# A nanobody against a bacterial DUF1905 domain-containing protein

Target sequence: MTSQKIKFQAKLLKNPDMDASYIEIPFDVEALFGKKRVLVDVLIDGFSYHGQLVRMKTECHILGVRREIRKSINKTYGDTVNIELKERIK

Starting nanobody: EVQLVESGGGLVQPGGSLRLSCAASGRTINFYGYGWFRQAPGKGRELVASILSRTGAAYYPDSVEGRFTISRDNAKRMVYLQMNSLRAEDTAVYYCAAKSRDRGGETYKYWGQGTQVTVSS

This is the structural model for those sequences.
């Protein structure tokens, strides 16, 4: 169990299999959180939203970034974003 | 066959710095992520840094955040760990590890033999 806030930089990627952008997670989510899917509070370039860390057909866990979120932070694919994550309790 | 080989370990005083290198050799494999792990005698192996090959996104646990920096050079198939402000508790064997695309997902399946780092006055 962790209440730790995790910070890192990531690049916005376009997922050909999904209708949104995403970022790749640079750590082992299951090792850190004890779960394969983790609900998170996200701060992306200062914009707050609720997301989920998942690994489906991907090499690593990913975090989705919906189109409206990307537009709200004025970013496009290939741009670097600053990420802060915290596991969402409740 | 693929081989990871660490180098750059040694004896250093507290407050000192070391730079570890890891070379991947052999058959070309697309590694999507690398990690540096360490293991002190009688302890479990612990991650101290990880990096994604494509984006360079990196993660550090609190114990080394601000002191250690992982980097990679995809063209040279090299991974580095810059360790600054070393402390006695950083004494361990340090391992380079890599993960490739396969059904194992986030599992590190390629490991080096390790390099000893000793921090002592």
């Amino acid at each position: 169990m962790t209440s730790q806030k995790i910070k890192f930089q990531a690049k916005l990627l376009k997922n050909p299999d999904m209708d949104a952008s995403y970022i790749e997670i640079p750590f082992d989510v299951e090792a850190l959180f004890g779960k394969k899917r983790v609900l998170v509070d996200v701060l992306i370039d200062g914009f707050s939203y609720h997301g989920q860390l998942v690994r489906m057909k991907t090499e690593c866990h990913i975090l989705g970034v919906r189109r409206e979120i990307r537009k709200s932070i004025n970013k496009t694919y290939g741009d670097t974003v600053n990420i802060e994550l915290k596991e969402r309790i409740k | 066959e693929v081989q990871l080989v660490e180098s750059g370990g040694g004896l250093v005083q507290p407050g000192g710095s070391l730079r570890l290198s890891c070379a991947a050799s052999g058959r070309t494999i697309n590694f999507y992520g690398y990690g540096w792990f360490r293991q002190a005698p009688g302890k479990g192996r612990e991650l101290v840094a990880s990096i994604l090959s494509r984006t360079g996104a990196a993660y550090y646990p609190d114990s080394v955040e601000g002191r250690f920096t992982i980097s990679r050079d995809n063209a040279k198939r090299m991974v580095y760990l810059q360790m600054n402000s070393l402390r006695a508790e950083d004494t361990a064997v340090y391992y380079c590890a890599a993960k490739s695309r396969d059904r194992g997902g986030e599992t590190y399946k390629y490991w080096g033999q390790g390099t000893q780092v000793t921090v002592s006055s």

The site lies on several strands and loops of the target. The nanobody's CDR2 covers target P26 and F27 and the neighboring strands, while CDR1 and CDR3 approach target E59. Numbering is sequential along each chain, with no antibody scheme applied. All structures and effects on binding here are computed predictions, not laboratory measurements.

## CDR2 and its neighbors

The first mutant combines Y32F and A57S. Binder Y32 lies against target E59 and hydrogen-bonds to its backbone, and binder A57 rests on target P26. The pair is expected to be a much stronger binder and becomes the running best. F32 keeps the packing without the hydrogen bond, while S57 bonds to the backbone of target Q9. A small hydroxyl plausibly suits that strand, though the mutations are not tested separately.

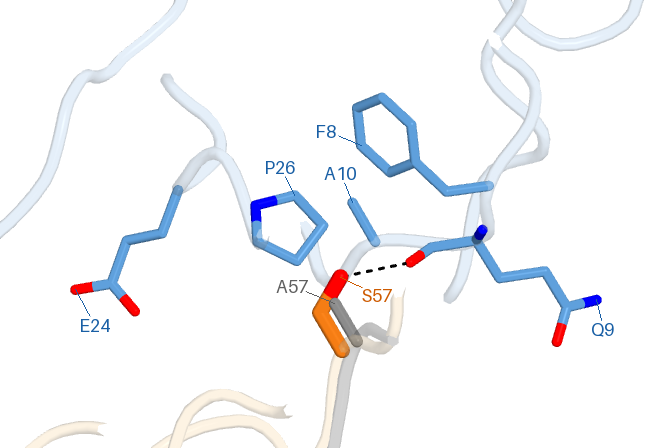
A57S near target Q9 and P26, with the old side chain gray, the new one orange and target residues blue. These views use one predicted model apiece and draw its polar contacts as dashes; only those that persist from model to model count as bonds in the text.

Next come R54W, T55F, Y59F and G105K. Binder R54 forms a salt bridge with target E24, hydrogen-bonds to Y22 and touches L13. Binder T55 meets target K11 and L13, binder Y59 covers target I6, P26, F27 and L32, and binder G105 grazes target R55. A far weaker binder is expected, with no reliable placement on the target. Losing the arginine's polar contacts is one possible cause.

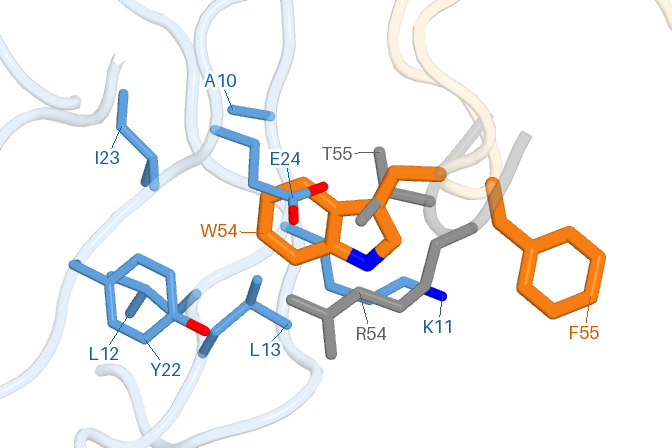
R54W and T55F overlaid on the earlier pose, near target K11, L13, Y22 and E24.

L52R, S57Y, A58L and Y59Q replace the leucine lying on target E24 and P26, the serine bonded to target Q9, the alanine skimming target F8, Q9 and P26, and the tyrosine over target F27. This mutant is also expected to be a much weaker binder. Its orientation is uncertain, perhaps because polar groups now face a largely nonpolar patch.

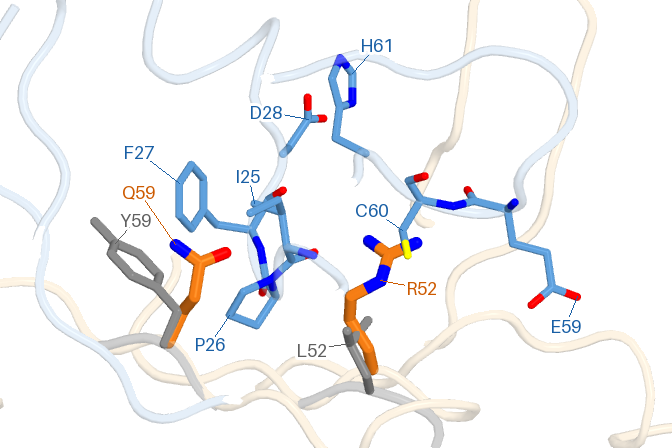
Y59Q and L52R overlaid on the earlier pose, near target P26, F27 and C60.

S57T and A58K alter just the serine bonded to target Q9 and the lightly touching alanine beside it. The expectation is a far weaker binder, and no dependable pose emerges. Threonine retains a hydroxyl, so its extra methyl or the long lysine may be hard to accommodate.

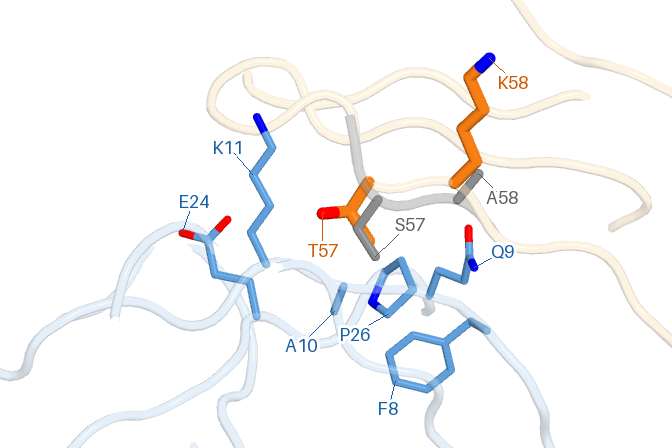
S57T and A58K beside target F8, Q9 and P26.

With F32I and L52Q, the binder exchanges its ring against target E59 and its leucine against target E24 and P26. It is expected to be a much weaker binder. The complex is too uncertain to read, but both mutations plausibly spoil packing, through shape or polarity.

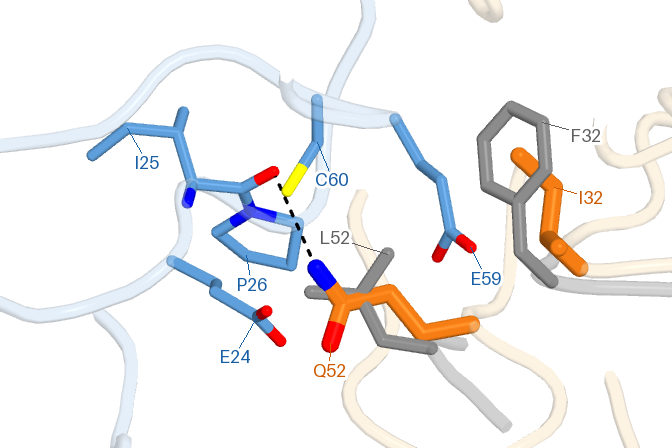
L52Q and F32I near target E24, P26 and E59.

## CDR3 and the wider interface

G105R alone puts a long, positive side chain where glycine only brushes target R55. A weaker binder is expected. The arginine makes glancing contact with target E30 and R55, and binder E106 loses its hydrogen bond to target H61. The loop may depend on glycine's flexibility.

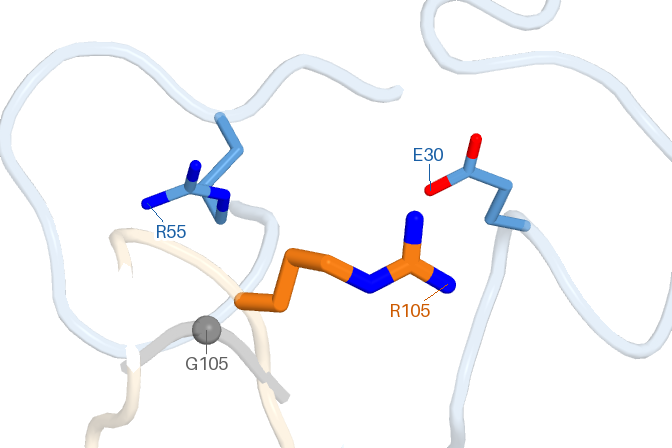
G105R near target E30 and R55.

F32M, S50A, S57V and A58T change the ring on target E59, the serines bonded to the backbones of target P26 and Q9, and the alanine near target F8. This combination is expected to be a far weaker binder and has no convincing pose. Neither serine replacement can make a side-chain hydrogen bond, which may contribute.

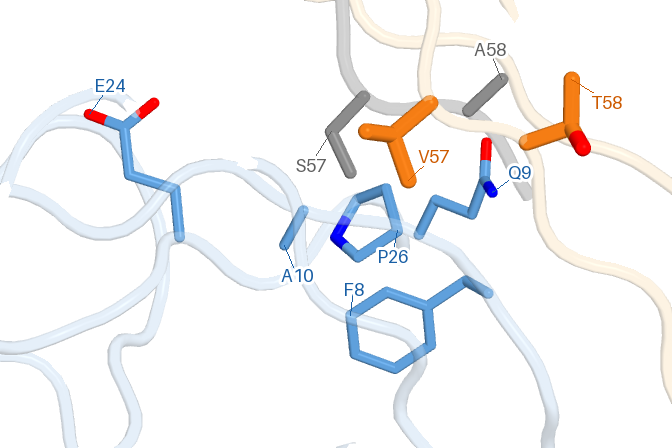
S57V and A58T beside target F8, Q9 and P26.

S57T, Y59R, G105P and E106Y revisit the contacts with target Q9, F27 and R55. Binder E106 sits near the like-charged target D28, but also pairs with R55, touches C60 and hydrogen-bonds to H61. Here too a much weaker binder is expected. With no trustworthy structure and changes in both loops, the cause remains open.

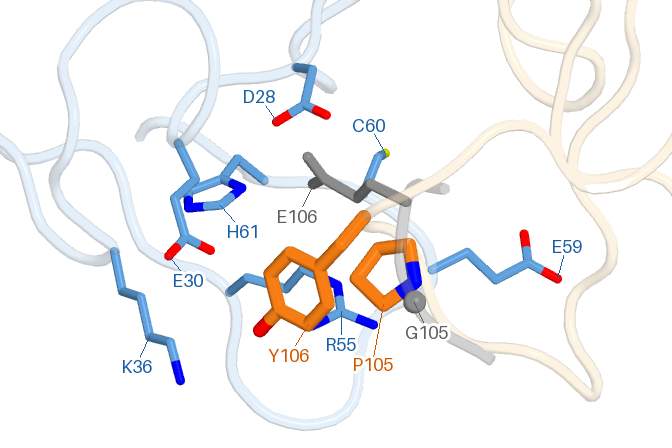
E106Y and G105P overlaid on the earlier pose, near target D28, R55 and H61.

F32Y restores the original tyrosine by target E59, alongside S50V, S57F and G105S, which replace the serines bonded to target P26 and Q9 and the glycine by target R55. The result is expected to be a far weaker binder, again without a settled pose. Losing both serine hydroxyls is a plausible reason.

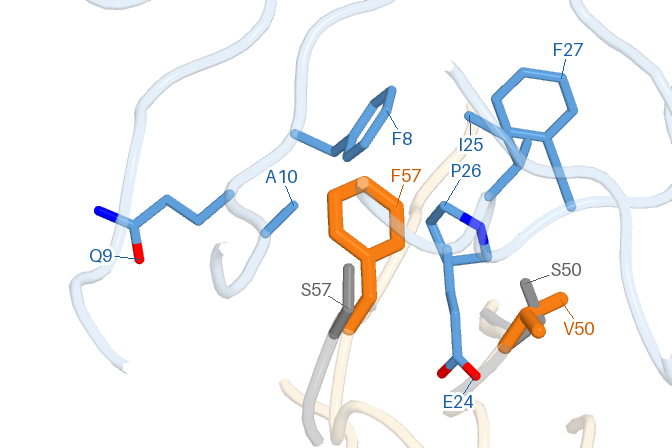
S57F and S50V overlaid on the earlier pose, near target Q9 and P26.

L52V shortens the leucine on target E24 and P26, while G105E adds an acid beside target R55. Together they are expected to give a weaker binder. Valine keeps those contacts and adds target C60, but the glutamate scarcely engages R55, and binder R101 trades its salt bridge with target E59 for a backbone bond to target K57. Since neither charge helps at binder position 105, losing glycine may be the problem.

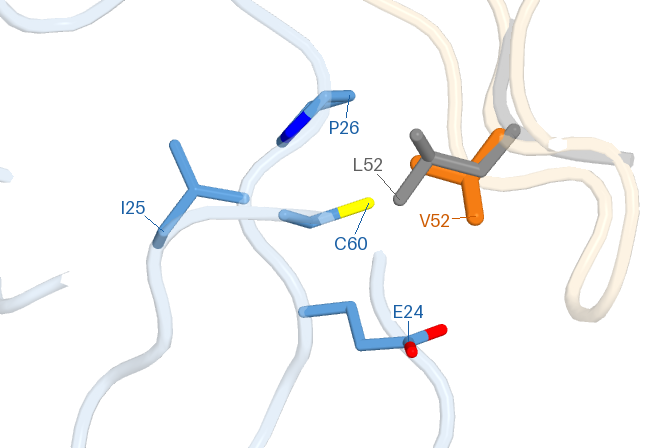
L52V among target E24, P26 and C60.

F32L, R54K, T55S and Y59D alter the binder's contacts with target E59, E24, L13 and F27, respectively. The mutant is expected to be a much weaker binder and cannot be placed reliably. Aspartate looks ill suited to the tyrosine's nonpolar patch, although the other mutations may matter too.

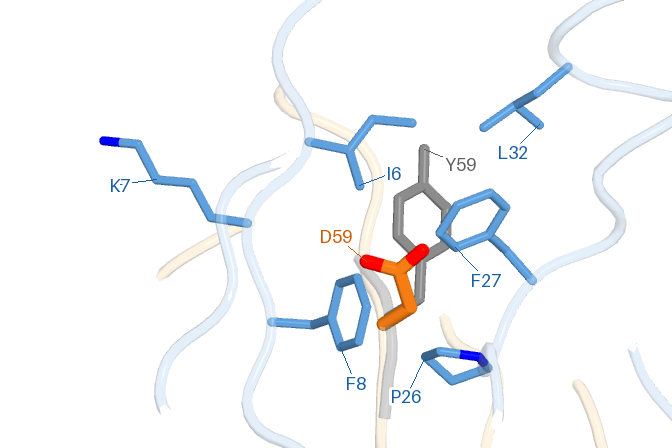
Y59D overlaid on the earlier pose, near target I6, P26 and F27.

## Around target P26, D28 and E59

K99R changes a CDR3 lysine that has no consistent contact with the target. This mutant is expected to be a stronger binder and takes over as the running best. R99 lies against target D28, binder L52 reaches target C60, and binder E106 shifts toward target D28 and V29. Arginine's reach and broad positive group probably suit this acidic spot.

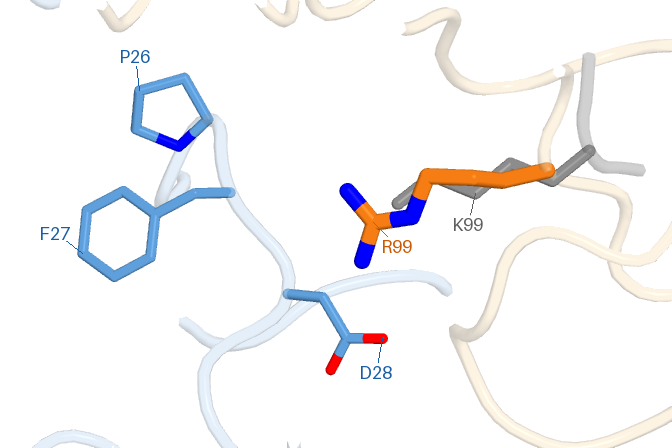
K99R beside target P26, F27 and D28.

Y59W enlarges the binder's ring over target I6, P26 and F27. A weaker binder is expected. Tryptophan touches the same residues, so the contacts do not explain the drop.

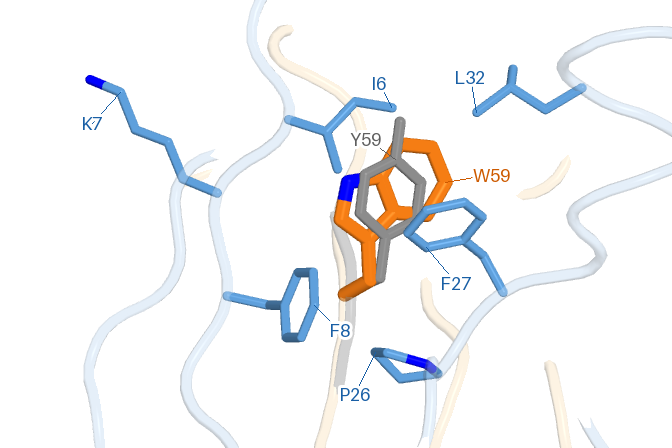
Y59W against target I6, P26 and F27.

R101P removes an arginine that lies along target E59 and hydrogen-bonds to the backbone of target K57. It too is expected to be a weaker binder. Proline hardly reaches E59, and the contacts of binder L52 with target C60 and binder E106 with target D28 disappear. In this background, proline seems unable to replace the arginine's contacts.

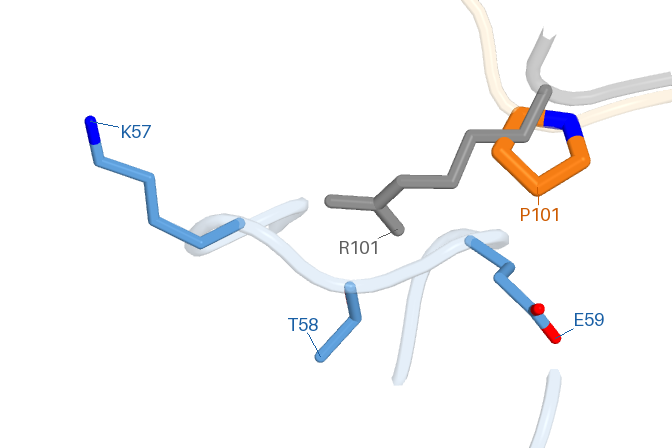
R101P near target K57, T58 and E59.

F31I, G33M and S53V change binder residues with no steady target contact. They come with E106G, which removes the glutamate that touches target D28 and R55 and hydrogen-bonds to V29, E30 and H61. This mutant is expected to be a stronger binder and is the new running best. Binder M33 packs against target P26 and F27, and the backbone of binder G104 bonds to target R55, while I31 and V53 stay out of contact. Added nonpolar packing and relief of repulsion with D28 could each contribute.

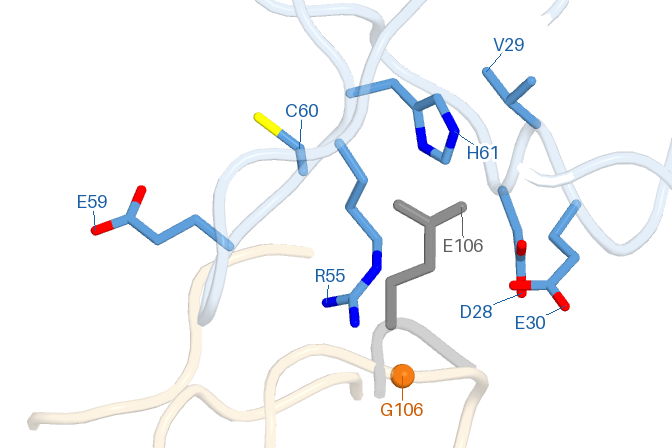
E106G near target D28, R55 and H61.

T107I replaces a binder threonine hydrogen-bonded to target D28. It is expected to be about as strong a binder, and the running best stands. Isoleucine makes no lasting contact, and binder G104 loses its bond to target R55, suggesting that these bonds are dispensable.

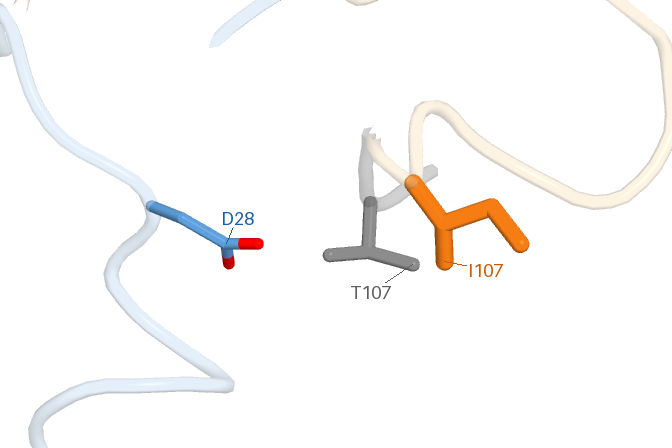
T107I beside target D28.

F32Y and R101P change the ring on target E59 and C60 and the arginine now salt-bridged to E59. An essentially equivalent binder is expected, so neither mutation is kept. Y32 retains the packing, and P101 rests on target T58 and E59. Binder R99 gains a salt bridge to target D28, and binder D102 bonds through its backbone to target R55 and T58, while binder G105 and T107 lose hydrogen bonds. This rearrangement may offset the cost proline carried earlier.

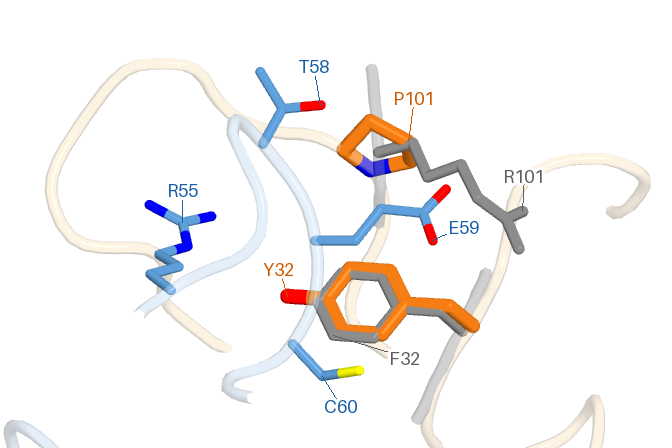
F32Y and R101P near target R55, T58, E59 and C60.

## The whole interface

The overall best carries F31I, Y32F, G33M, S53V, A57S, K99R and E106G. It has a confidently modelled interface and is expected to be a much stronger binder than the starting nanobody.

Final sequence: EVQLVESGGGLVQPGGSLRLSCAASGRTINIFMYGWFRQAPGKGRELVASILVRTGSAYYPDSVEGRFTISRDNAKRMVYLQMNSLRAEDTAVYYCAARSRDRGGGTYKYWGQGTQVTVSS

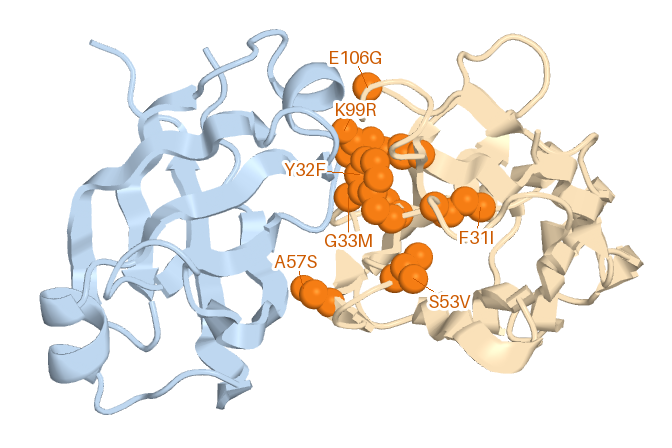
The final complex, with the target pale blue, the binder pale orange and side chains that differ from the start as orange spheres.

The predictions favor nonpolar cover for target P26 and F27, supplied by binder M33, L52 and Y59, with tyrosine preferred to tryptophan. They favor small hydroxyls at binder S50 and S57 for the target backbone, and an aromatic ring at binder position 32 against target E59 and C60. Arginines suit the acids: binder R54 for target E24, R99 for D28 and, less strictly, R101 for E59. Glycines in CDR3 let its backbone meet target R55.

The changes to avoid are side chains at binder position 105, polar replacements for binder L52 or Y59, and extra bulk at binder positions 57 and 58. Much of that evidence comes from combined mutations, so it supports the overall pattern more firmly than any individual residue.